Scientist: The target is the N-terminal cyclin domain of human Cyclin-J, and the site is a mostly helical surface mixing hydrophobic and charged side chains.

The target sequence is: DIHQALRYKELKLPSYKGQSPQLSLRRYFADLIAIVSNRFTLCPSARHLAVYLLDLFMDRYDISIQQLHLVALSCLLLASKFEEKEDSVPKLEQLNSLGCMTNMNLVLTKQNLLHMELLLLETFQWNLC

The starting minibinder, 68 residues long, is: NSERDRRMFRRFLRRFIRKIASASDEELPEVAKKHFRLLRIVKDAAEGISDEEFREGVRELEEAVRSR

Computed backbone of the complex, before any changes:
Amino acid sequence: DIHQALRYKELKLPSYKGQSPQLSLRRYFADLIAIVSNRFTLCPSARHLAVYLLDLFMDRYDISIQQLHLVALSCLLLASKFEEKEDSVPKLEQLNSLGCMTNMNLVLTKQNLLHMELLLLETFQWNLC
Amino acid sequence: NSERDRRMFRRFLRRFIRKIASASDEELPEVAKKHFRLLRIVKDAAEGISDEEFREGVRELEEAVRSR
């Protein structure tokens, strides 16, 4: 079930003392999206859409920080597919090679990506247009 | 579950057709382009959508544009 694949117990965020956990997480993941977008020279509209989708997701779902990395990258990929030419969309292998992914031993599988893309589209597609 | 994905594909297609029908004349080219992209994204993300079903969906979007 796609919804169960996205649910996880919340993990503590060790680096965000003194701020609300939700605000610190949004800043962290917005920064992640910006850094990755710049690395792959994605247009501003793709970057903005990815952050927007992630914000909507976080308003609705409560999942672990590890899984939020998968969601953030899925948001970025979906946004790039919507806003970029096909040959400008980052490859899944390129995203899995990012330091944040390898350091945490995280892999975004094709199955996870496809399920997340469908969830995002089913839930938020009217917000894209 | 392929049956769920097929129902979802048809829901998206109906919504996309409505968006094309309701777009202003000025916005129509961009709206149509985006919705063709979205239909491909949905097809690629879903399992159980045949190439024939996808092609039929494309033809429906094309007709929505032409009927504007």

How do they meet?

Colleague: Binder helix 1 lies against target L118, E122 and W126, and helix 2 against target L78, F82 and L114. All structures and effects here are computed predictions, with no experiment to confirm them.

Scientist: Take E26G/R37K in helix 2. E26 has no steady contact, while R37 hydrogen-bonds to the backbone of target F82. What happens?

Colleague: This mutant is predicted to improve binding and becomes the baseline, the design that further swaps build on. K37 keeps the hydrogen bond and also rests against F82. That may explain the gain, though G26 could contribute without touching the target.

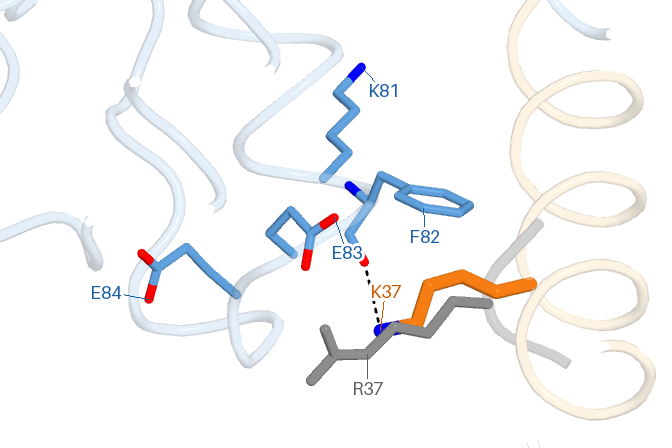
R37K near target F82 and E83, with the old side chain gray, the new one orange and target residues blue. Only one of the repeated predictions is pictured each time, with dashes for its possible hydrogen bonds; the text goes by what most predictions agree on, which may be fewer bonds.

Scientist: What about F12I/K34R/H35D? F12 in helix 1 lies against target L121, E122 and Q125. In helix 2, K34 touches target F82 and C129, and H35 touches C129.

Colleague: It is predicted to impair binding severely, so the baseline stays. No reliable pose emerges. Losing the aromatic ring or adding an acid at the interface could be responsible.

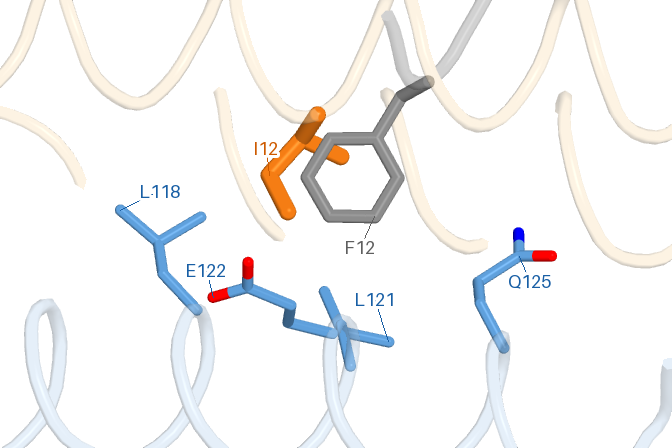
F12I beside target L118, L121, E122 and Q125.

Scientist: And M8V/K19R/K34R? In helix 1, M8 contacts target L118, and K19 grazes target W126 and C129. K34 sits as before.

Colleague: Together they are predicted to improve binding, and all three join the baseline. R19 lies against target W126 and hydrogen-bonds to the C129 backbone, while R34 keeps target F82 and forms a salt bridge with E83. V8 only brushes target L118, and binder E47 gains target L114. Arginine's reach probably helps, but no swap is isolated.

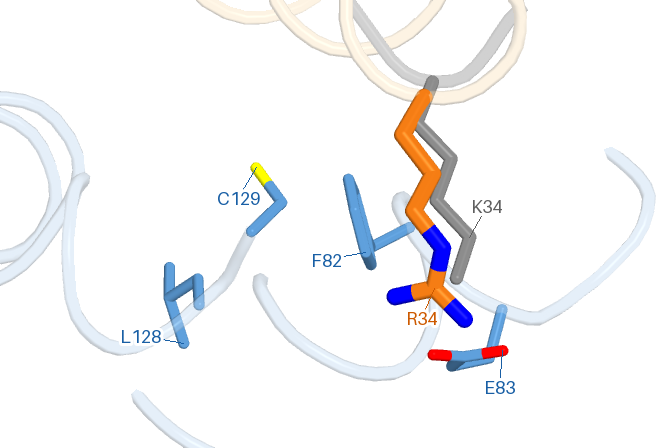
K34R with target F82, E83, L128 and C129.

Scientist: How does E27R/V42T/E47Q fare? In helix 2, E27 has no steady partner and V42 grazes target L118 and L121. Loop residue E47 touches target L114.

Colleague: The mutant is predicted to impair binding greatly and is dropped. Its placement is too uncertain for contacts to explain why.

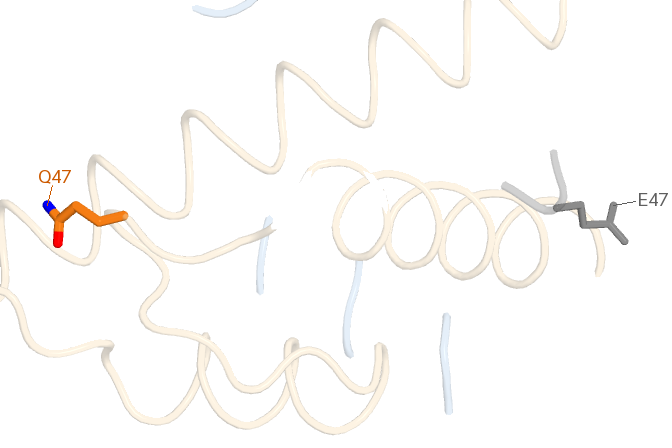
E47Q, with the old binder laid onto the new pose.

Scientist: Consider R4A/R34L/E47M. R4 in helix 1 has no lasting contact, R34 engages target F82 and E83, and E47 meets target L114.

Colleague: These swaps are predicted to impair binding sharply. M47 keeps its contact, but L34 loses both partners and only skims target F124. Binder R19 and H35 lose their hold around target W126 and C129, while V8 and F12 reach target I2. The binder seems to shift, perhaps for lack of R34.

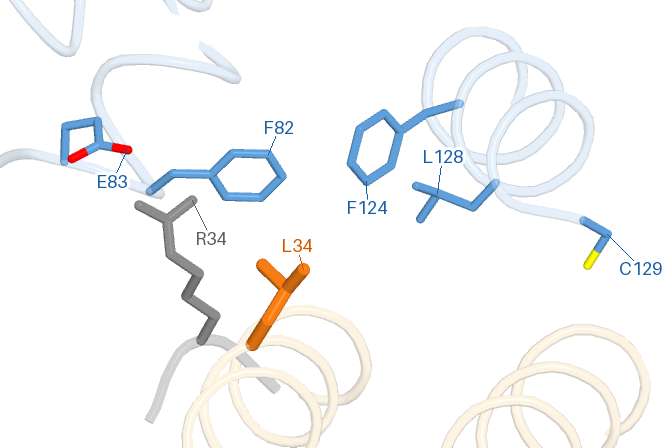
R34L with target F82, E83 and F124.

Scientist: What of S2A/R15A/A46L? In helix 1, S2 has no steady contact, while R15 makes a salt bridge and a backbone hydrogen bond with target E122, plus a hydrogen bond to Q125. Loop residue A46 grazes target L118.

Colleague: That combination is predicted to impair binding heavily. L46 settles against target L118, but A15 merely brushes target Q125, and binder R19 and E47 lose target W126 and L114, respectively. The added packing apparently cannot replace arginine's polar network.

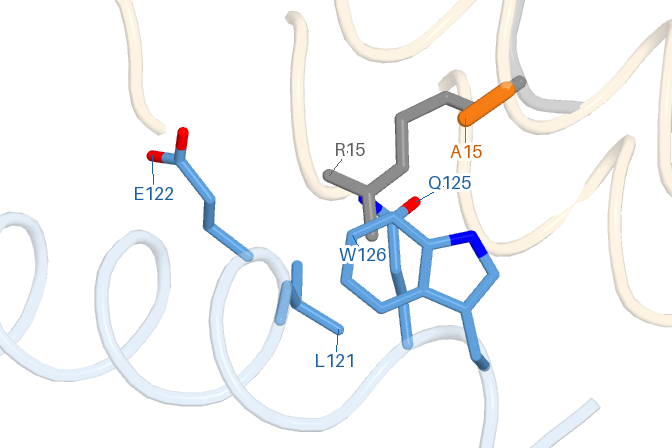
R15A beside target E122, Q125 and W126.

Scientist: R34I/K37W/L38Y changes three helix 2 residues that touch target F82. What is the effect?

Colleague: It is predicted to impair binding drastically, with no dependable pose. Two large rings may crowd F82, and isoleucine cannot keep the salt bridge to target E83.

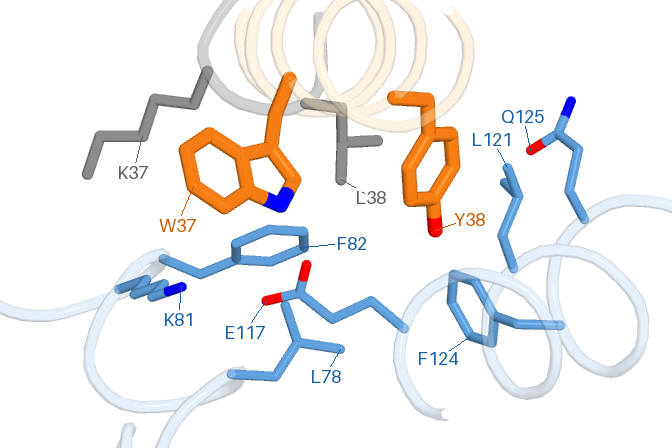
L38Y and K37W with target L78, K81, F82 and L121.

Scientist: And H35I alone? In the baseline, H35 hydrogen-bonds to target Q125 and touches C129.

Colleague: This swap is predicted to improve binding and enters the baseline. I35 gives up the hydrogen bond but keeps target C129. Binder R19 adds packing against C129, and L38 gains target L128. A branched hydrophobic side chain seems to seat this region better.

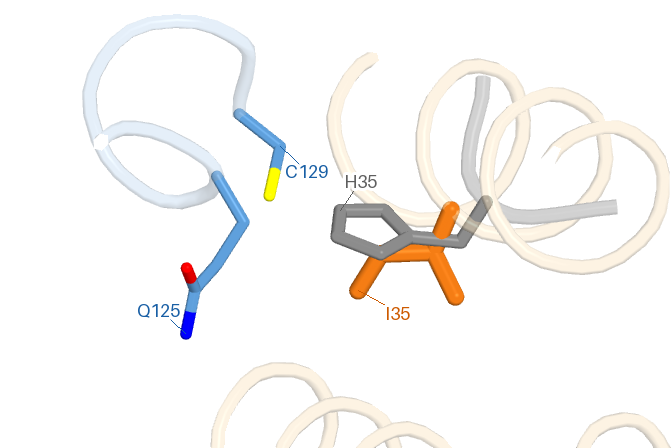
H35I beside target Q125 and C129.

Scientist: What does V42T/E47Q do? V42 still skims target L118 and L121, and E47 rests on target L114.

Colleague: The pair is predicted to impair binding and is not kept. Those contacts persist, and binder R15 even gains packing with target Q125, so the contacts don't explain it. Added polarity near the leucines, or the lost charge, might matter.

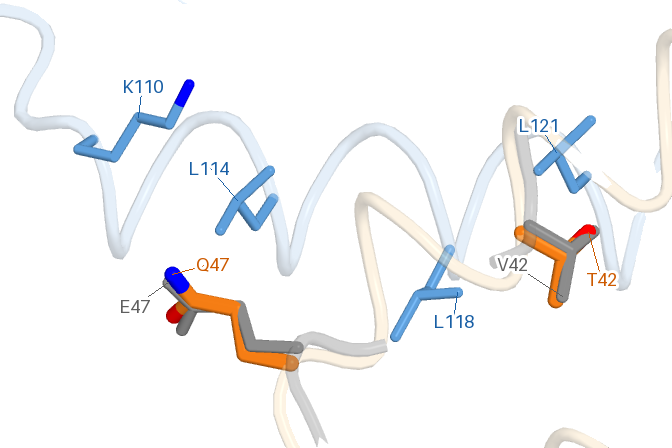
E47Q and V42T with target K110, L114, L118 and L121.

Scientist: How about R15Y/L38W/V42P? R15 now pairs with target E122 and lies against W126. L38 contacts target F82, L128 and C129, and V42 grazes its two leucines.

Colleague: They are predicted to impair binding severely, leaving no trustworthy pose. Proline may disrupt helix 2, tryptophan may not fit, and tyrosine cannot form the salt bridge.

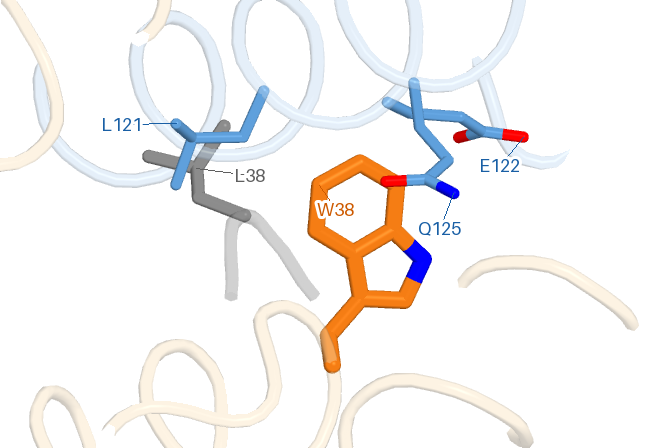
L38W with target L121, E122 and Q125, the old binder laid onto the new pose.

Scientist: And R34L/A45K? In this baseline R34 touches target F82 and C129, while A45 in helix 2 sits against target L118.

Colleague: This mutant is predicted to impair binding greatly, and its position is unresolved. Lysine may be too long and charged for that leucine surface, though R34L also appears in an earlier setback.

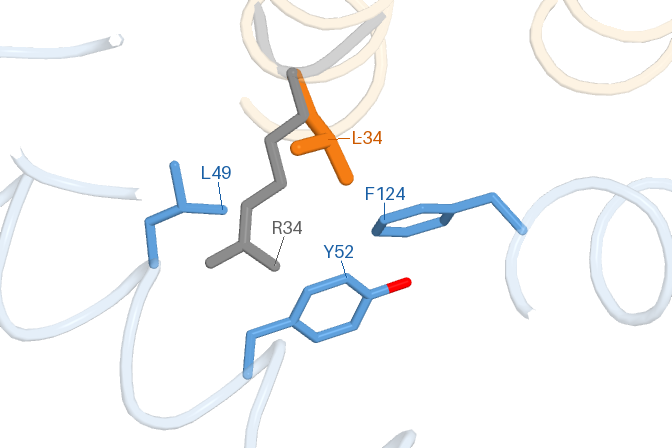
R34L with target L49, Y52 and F124, the old binder laid onto the new pose.

Scientist: Take R11N/R15Y/I41Q. Both helix 1 arginines form salt bridges with target E122, and I41 in helix 2 nestles among target L78, K81, F82 and L121.

Colleague: The set is predicted to impair binding sharply, with no reliable placement. It removes both charges facing E122 and puts an amide in a largely hydrophobic patch, and either could be costly.

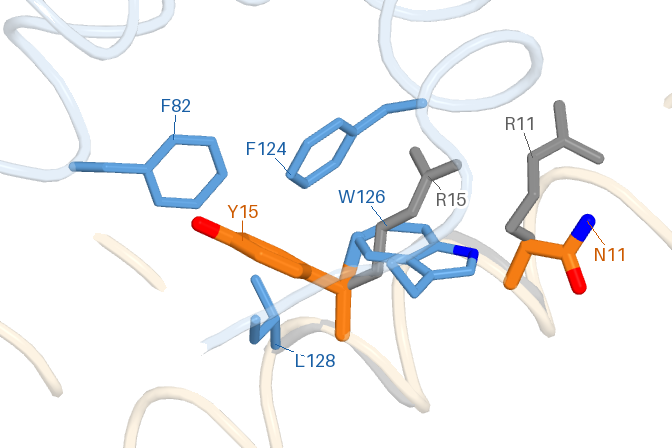
R15Y and R11N with target F82, F124, W126 and L128, the old binder laid onto the new pose.

Scientist: What about S2A/R15A/I35Q? S2 remains unengaged, R15 meets target E122 and W126, and I35 touches target C129.

Colleague: These are predicted to impair binding heavily. Q35 keeps its contact, but A15 only grazes target Q125. Despite new contacts from binder V8 and R34, R19 loses target W126 and its hydrogen bond, and L38 loses target L128. Both R15A mutants separate R19 from W126, suggesting that R15 helps position helix 1.

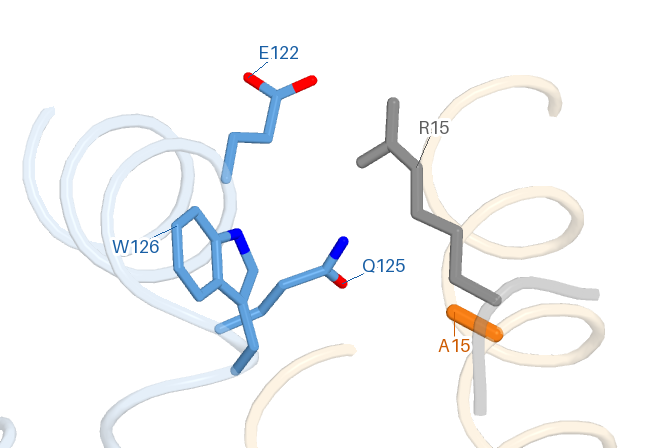
R15A with target E122, Q125 and W126.

Scientist: And E27R/D44E in helix 2? E27 has no steady contact, and D44 brushes target L114.

Colleague: The pair is predicted to impair binding drastically, with no credible pose to explain it. Both mutants containing E27R behave this way, so the charge reversal is suspect, though it never appears alone.

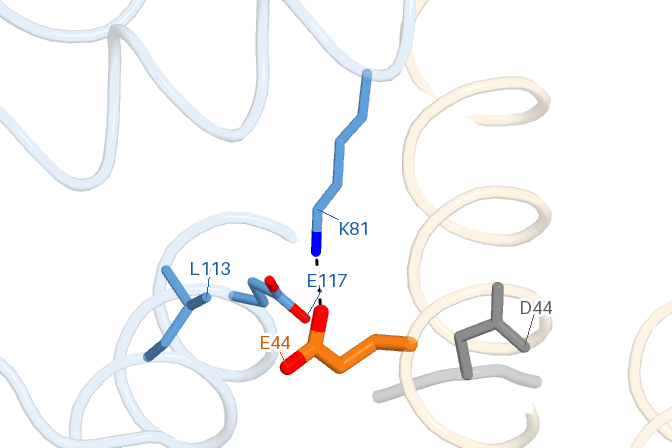
D44E with target K81, L113 and E117.

Scientist: Which design comes out best?

Colleague: The baseline carrying M8V/K19R/E26G/K34R/H35I/R37K. These swaps are predicted to improve binding greatly over the start, and the interface is modelled with confidence.

Its sequence is: NSERDRRVFRRFLRRFIRRIASASDGELPEVAKRIFKLLRIVKDAAEGISDEEFREGVRELEEAVRSR

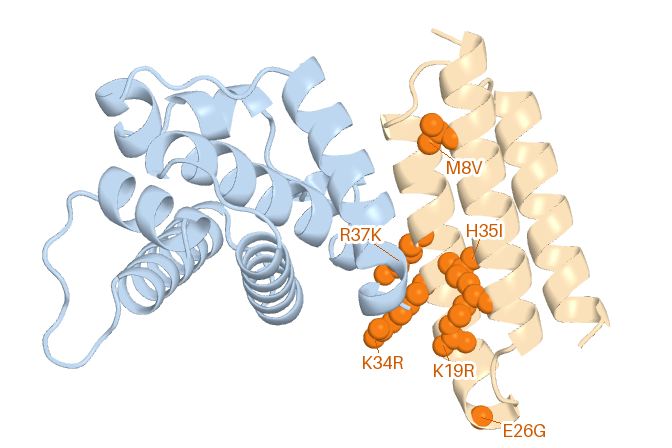
The final complex, with the target pale blue, the binder pale orange and side chains that differ from the start as orange spheres.

Scientist: So what does this target want from a binder?

Colleague: On helix 1, the predictions favor arginines at 11 and 15 facing target E122, phenylalanine at 12 against target L121, and arginine at 19 reaching target W126 and C129. On helix 2, they favor long, positive R34 and K37 around target F82, hydrophobic I35, L38 and I41 across the patch from target C129 to L78, and small A45 against target L118. Loop residue E47 rests on target L114.

They disfavor removing the interface arginines, putting large rings at 37 and 38, placing polar groups at the hydrophobic positions, introducing proline into helix 2 and reversing the charge at 27. Most of that evidence comes from combined swaps, so only isoleucine at 35 has support on its own.